Tuning a minibinder against a bacterial DUF4249 family protein

Target sequence: MSRASRFHALLRSRAWVLLMLLPAVLLSTGCDDDDVIGNTSPYTLRVSLSADFQVPHGDQPVNWALIRAADVVTLATGDGTVSATTNPAFTLRAGAVLEFGVDYELRYWIDSNTGGGTAGVCDHVAIDHQWNFKFRAPDNDVNLILVYDVDRVEDVCATFN

Starting binder, 63 residues: MEVRKLRDIDGIIEVAEIDGQISGHLNYKKVFGGKPKTVIIPARSEEEALELVREYIEEVRRQ

Predicted starting complex, target first:
């Protein structure tokens, strides 16, 4: 699937490629350029956990939920594993869910089991790192970047148990 | 619930506060290598929010 034309246009024979390029270029410009406005509602949320999550939480399961704050409705959920080696240490995506001006919460917990605990169960905040971040959705797609902060603690287990 | 706005040459930097949680927002005026988006970075204070957004801008510029 080379796009040497950027799509077919290798540096060689061009007659056939030029004829195909004109329609294809017009057709292929529409992915994120429908009327050249960029992004449209509903918007996508991407969340990245920074590399400083690696040391305390590398290789631990993470579970998350996106909540609409006004009525506490779960809009998206997921899980994964915090990487001990990559930056970002974890990335999640909730596609086409955010509405401009609406308040949301990103709730997550990491199955840390510090001092004991039960694998697969959201435990007390002293055992499993967990937090709830609150934001108002802008009129655009969102990249939320979470830097690890041991002092940011909120019990979210009711959302997950 | 409070939102404050500051302007920057690479976009609009805002500081938001919801239920005691402070965050820095960067609303790109121009896309650096991708689609427009808003970057949100939680912070402990307005000053830290501005620092974190500015550091993010510098990191993107190095790429």
């Amino acid at each position: 699937m080379s796009r040497a034309s950027r799509f077919h246009a290798l540096l060689r024979s061009r007659a056939w490629v030029l004829l195909m390029l004109l329609p294809a270029v017009l057709l292929s410009t529409g992915c994120d350029d429908d009327d050249v406005i960029g992004n449209t509602s509903p918007y996508t949320l991407r969340v990245s956990l920074s590399a400083d999550f690696q040391v305390p939480h590398g290789d631990q399961p993470v579970n998350w939920a996106l909540i609409r704050a006004a009525d506490v409705v779960t809009l998206a959920t997921g899980d994964g594993t915090v990487s001990a080696t990559t930056n970002p240490a974890f990335t999640l995506r909730a596609g086409a869910v955010l509405e401009f001006g609406v308040d949301y919460e990103l709730r997550y917990w990491i199955d840390s089991n510090t001092g004991g605990g039960t694998a697969g169960v959201c435990d007390h905040v002293a055992i499993d790192h967990q937090w709830n971040f609150k934001f108002r959705a802008p009129d655009n797609d969102v990249n939320l970047i979470l830097v690890y902060d041991v002092d940011r603690v909120e019990d979210v287990c009711a959302t997950f148990n | 619930m409070e939102v404050r706005k500051l302007r920057d040459i690479d976009g609009i930097i805002e500081v938001a506060e919801i239920d005691g949680q402070i965050s820095g927002h960067l609303n790109y005026k121009k896309v650096f290598g991708g689609k427009p988006k808003t970057v949100i970075i939680p912070a402990r204070s307005e000053e830290e929010a501005l620092e974190l957004v500015r550091e993010y801008i510098e990191e993107v510029r190095r790429q």

The site centers on two target strands, Trp131 to Arg136 and Val142 to Leu146. The binder's fourth strand pairs with the latter through backbone hydrogen bonds, while its Ile40 and Pro42 rest on the target's Phe133, Leu144 and their hydrophobic neighbors. Every structure and outcome here is computed, and none is measured. Substitutions are always in the binder, and each mutant is built from, and compared with, the best design so far.

1. Glu2Ile changes a residue near the N-terminus that has no lasting target contact. What it does, basically, is leave predicted binding as it was. The binder settles a little differently, but isoleucine finds no partner either, and the starting design stays.

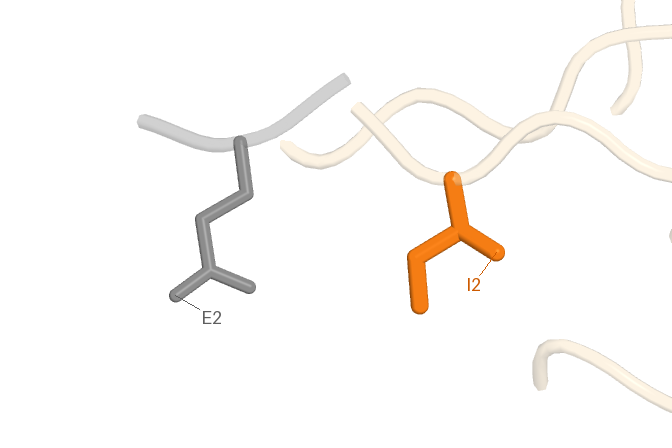
Glu2Ile, with no target residue close enough to draw; close-ups show the old side chain in gray, the new in orange and target residues in blue. The close-ups each come from a single predicted structure, whose polar contacts are dashed; the text follows the consensus of the predictions, so the two can differ.

2. Met1Lys, Ala43Phe and Tyr56Arg come together. Met1 is free of the target, Ala43's backbone hydrogen-bonds to target Arg152, and Tyr56, on the second helix, leans on target Ile145. Predicted affinity falls far below the starting design's. The binder moves, both interactions disappear, and Pro42 leaves target Leu144. Lost hydrophobic packing is a plausible cause, though no single substitution can be blamed.

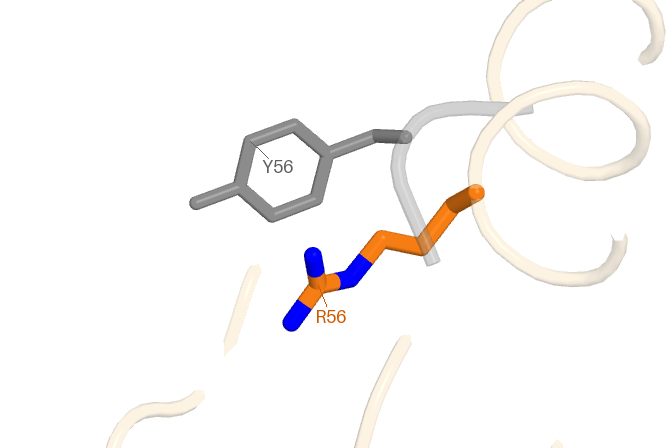
Tyr56Arg, with no target residue within drawing range.

3. Ile18Phe alters a second-strand residue lying against target Phe135 and Arg136. Binding is expected to stay level. The ring keeps Phe135 and swaps Arg136 for Asp103 and Lys134, apparently an even trade, and is not kept.

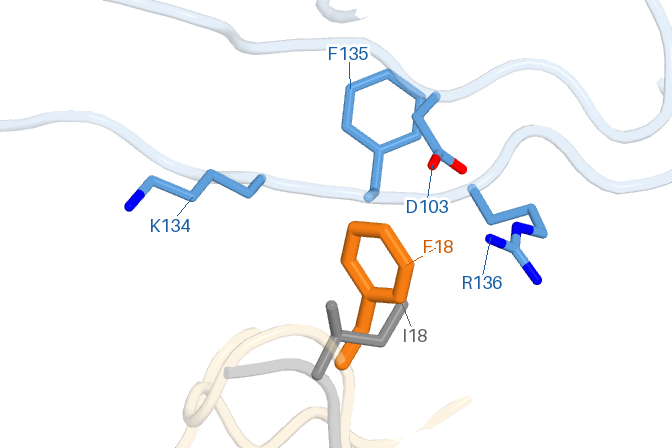
Ile18Phe with target Asp103, Lys134, Phe135 and Arg136.

4. Ile18Tyr puts a polar ring at that same position beside target Phe135 and Arg136. The modelled complex holds together about as before. Tyrosine packs like phenylalanine and adds a hydrogen bond to Asp103, which may only repay the cost of shedding water. Ile18 stays.

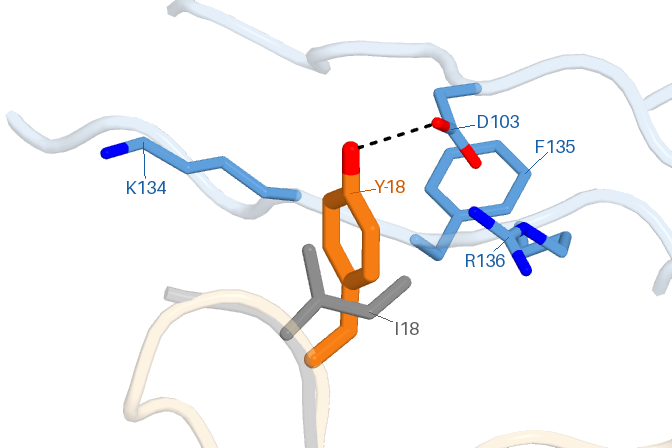
Ile18Tyr with target Asp103, Lys134, Phe135 and Arg136.

5. Lys35Asn, Pro36Tyr and Val39Tyr span a loop and the fourth strand. Lys35 grazes target Asn39, Pro36's backbone hydrogen-bonds to it, and Val39 touches target Ile145. What this mutant does to predicted binding is essentially nothing. The loop trades Asn39 for a backbone bond to Asn140, and Tyr39 reaches Asn143. Gains and losses may cancel, and the set is dropped.

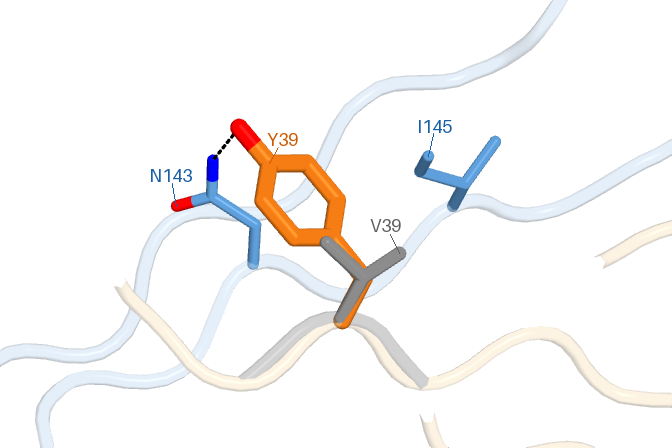
Val39Tyr with target Asn143 and Ile145.

6. Val39Tyr now comes alone, replacing the valine against target Ile145. Here's the takeaway: predicted binding improves, making this the best design so far. Tyrosine keeps Ile145 while both packing against and hydrogen-bonding to Asn143. The binder also shifts, bringing Met1 to target Ala69 and Lys134, and Val3 to Arg136. Either effect could help, and the previous mutant's loop substitutions seem to have offset the benefit.

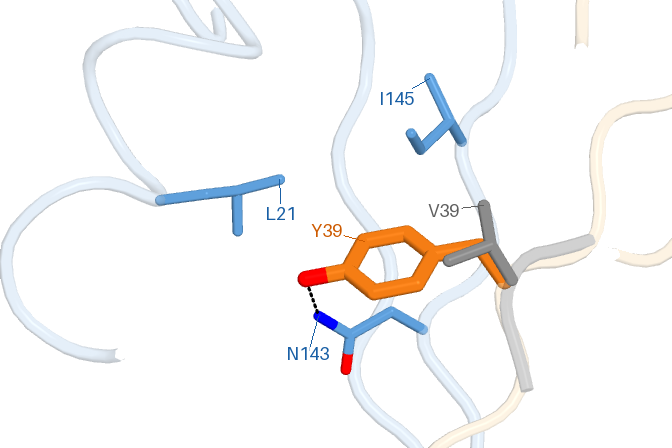
Val39Tyr with target Leu21, Asn143 and Ile145.

7. Arg44Lys changes a loop residue that forms a salt bridge with target Asp149. Basically, it leaves predicted binding where it was. Lysine preserves the charge and the bridge, which seems sufficient in this design. Arg44 stays.

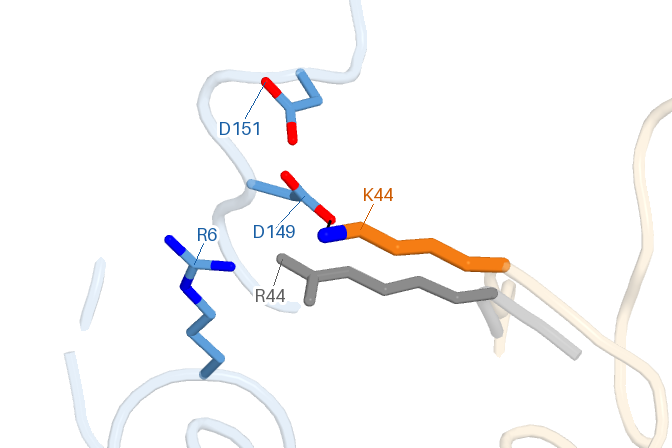
Arg44Lys with target Arg6, Asp149 and Asp151.

8. Gln21Leu, Arg44Lys and Gln63Ile are combined. Gln21, on the third strand, hydrogen-bonds to the backbone of target Asn132 and Lys134 and lies against Phe133 and Lys134. Arg44 pairs with target Asp149, and Gln63 brushes target Leu18. Predicted affinity declines, so the set is dropped. Leu21 touches Trp131 and Phe133 but cannot make glutamine's hydrogen bonds, Lys44 keeps the bridge, and Ile63 meets target Leu11. The lost bonds are the likeliest cause, although Gln21Leu is not tested alone.

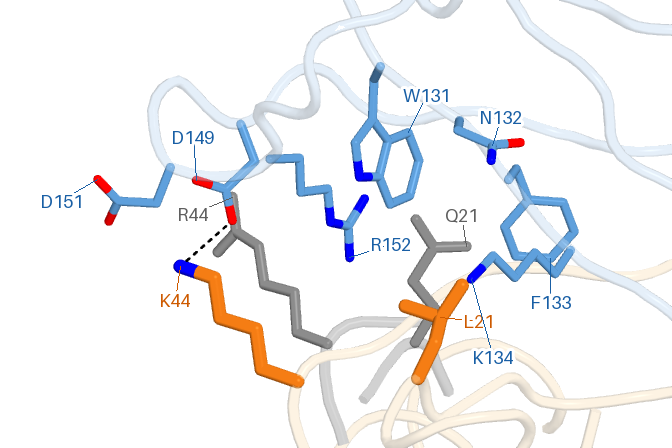
Gln21Leu and Arg44Lys with target Trp131 to Lys134, Asp149, Asp151 and Arg152.

9. Ala43Tyr enlarges the loop residue just after the fourth strand, which now only skims target Arg152. Binding is expected to decrease sharply, and Ala43 stays. Tyrosine gains no real hold on Arg152, while the binder shifts, pulling Pro42 off target Leu144 and Tyr56 off Ile145. The mutant containing Phe43 also lost Leu144, suggesting that a ring here unseats the neighboring strand.

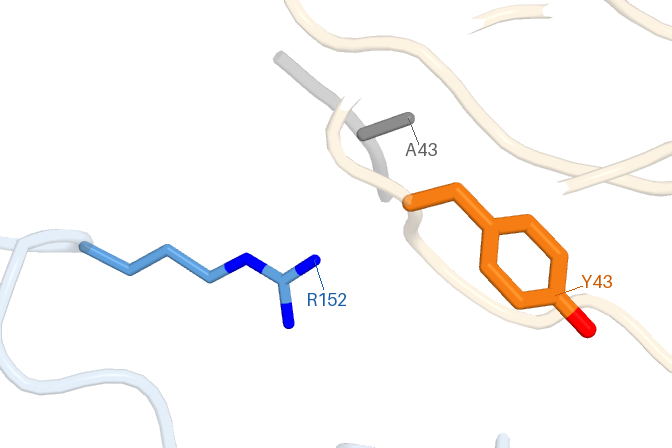
Ala43Tyr with target Arg152.

10. Glu55Lys reverses a charge on the second helix, where glutamate has only a glancing contact with target Leu11. The predicted complex is about as strong as before. Lysine has no stable partner, so charge here probably matters little. It is not adopted.

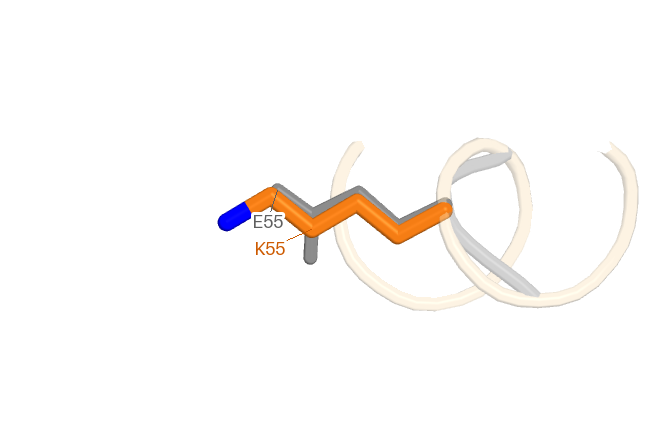
Glu55Lys, with no target residue near enough to show.

11. Glu59Asp shortens another acid on that helix, one with no regular target contact. It does essentially nothing to predicted binding and is left behind. Aspartate only brushes target Arg14 and Leu18, presumably too lightly to count.

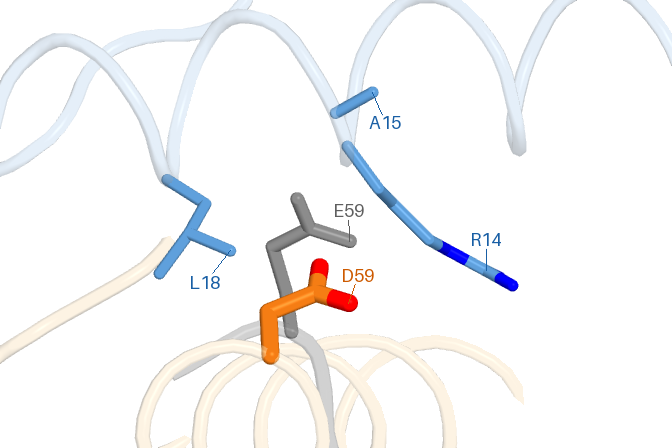
Glu59Asp with target Arg14, Ala15 and Leu18.

12. Ala16Trp replaces a small second-strand residue that makes no persistent contact with the target. The takeaway is that predicted binding improves, and this becomes the best design so far. The binder adjusts its position, and tryptophan lies against target Arg136. A broad aromatic ring suits arginine's long chain and flat, charged tip, which may explain the gain.

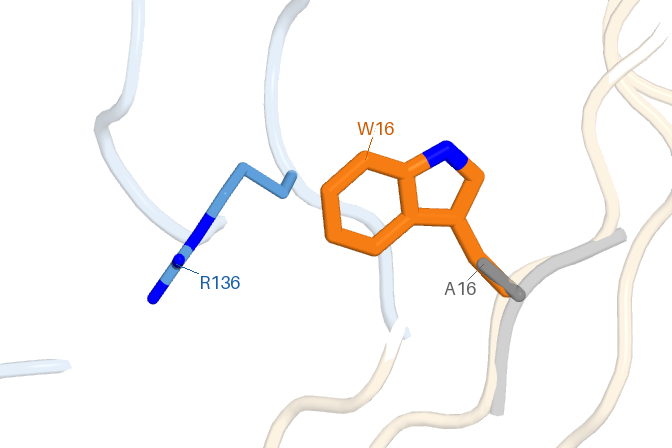
Ala16Trp with target Arg136.

13. Arg7Lys, Lys35Pro and Glu55Lys alter the first strand, a loop and the second helix, all at positions currently without a firm target contact. Together they basically leave predicted binding unchanged. None of the replacements engages the target, and none is kept.

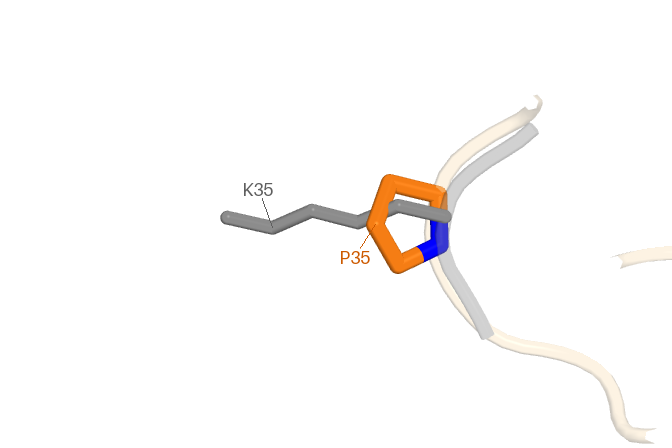
Lys35Pro, with no target residue in range.

14. Arg7Lys alone swaps one positive side chain for another, away from the interface. Predicted affinity shows no real departure from the best design so far. The binder moves somewhat, but lysine also stays clear of the target, and Arg7 remains.

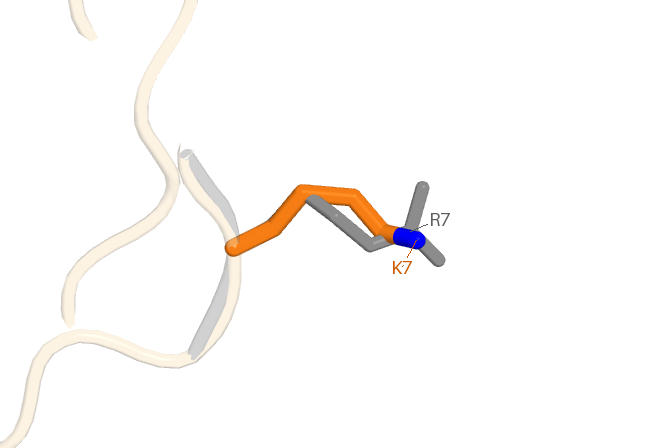
Arg7Lys, with no target residue close enough to appear.

15. Glu2Ile, Val3Ile and Tyr39Val arrive together. Glu2 has no partner, Val3 touches target Arg136, and Tyr39 holds target Asn143 and Ile145. Binding is expected to increase, and all three are carried forward. Ile2 remains free, Ile3 takes over the contact with Arg136 as Ile18 loses its own, and the restored Val39 keeps only Ile145. Thr38 gains a backbone hydrogen bond to target Asn140. The credit cannot be divided, but tyrosine at 39 is evidently dispensable in this setting.

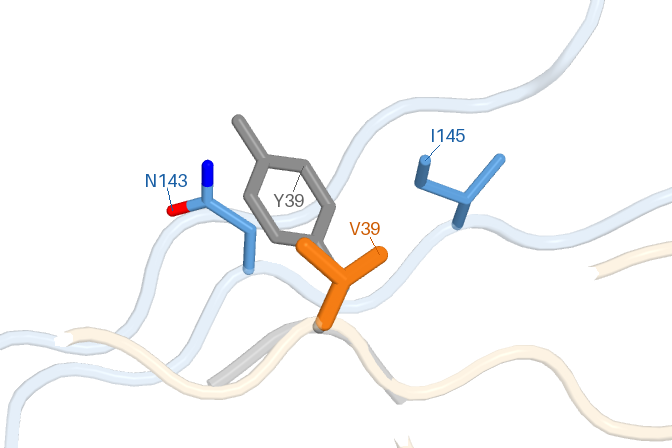
Tyr39Val with target Asn143 and Ile145.

16. Arg44Lys is tried in this background, where arginine makes only faint contact with target Asp149. The modelled complex weakens greatly, and Arg44 stays. Lysine forms a salt bridge to Asp149, but the binder shifts. Met1 loses target Asp103, Ile3 loses Arg136, and Thr38 loses its backbone bond to Asn140, while Trp16 and Ile18 pick up Arg136 and Lys37 bonds to Asn140. These exchanges do not clearly explain so large a drop. Since the same substitution was neutral earlier, its effect seems to depend on the surrounding design.

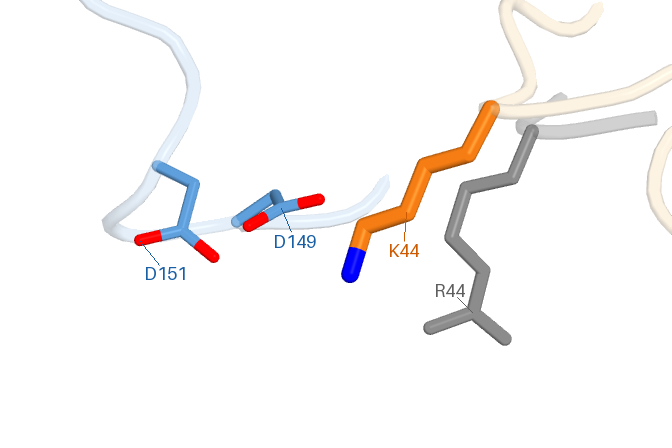
Arg44Lys with target Asp149 and Asp151.

The best design overall is mutant 15, which differs from the start by Glu2Ile, Val3Ile and Ala16Trp. It is predicted to bind far better than the starting binder, with a confidently modelled interface.

Final binder: MIIRKLRDIDGIIEVWEIDGQISGHLNYKKVFGGKPKTVIIPARSEEEALELVREYIEEVRRQ

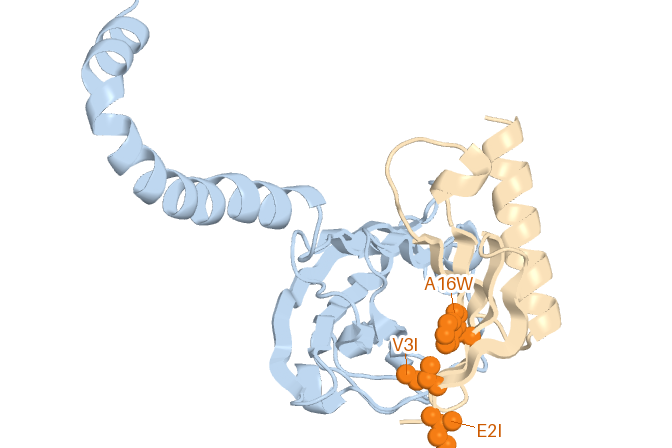
The final complex, with the target in pale blue, the binder in pale orange and side chains that differ from the start as orange spheres.

The predictions favor a binder whose Thr38 and Ile40 pair their backbones with target Asp141, Asn143 and Ile145. Hydrophobic Ile40 and Pro42 cover target Trp131, Phe133, Phe135, Val142, Leu144 and Leu146, although neither binder residue was varied. Target Ile145 takes valine or tyrosine at binder position 39, with Tyr56 alongside. Along the other target strand, the favored design has Gln21 hydrogen-bonding to the backbone, acidic Asp19 paired with Lys134, and isoleucine at 18 against Phe135, where aromatics do no better.

Near target Arg136, the predictions favor Ile3 and Trp16, with the caveats that Ile3 was never tested alone and Trp16's contact is not steady in the final design. They argue against a bulky ring at 43 and lysine at 44 in the final background, and more tentatively against losing Gln21's polar tip or Tyr56's ring. Substitutions at 7, 55 and 59, away from the main site, do little for predicted binding.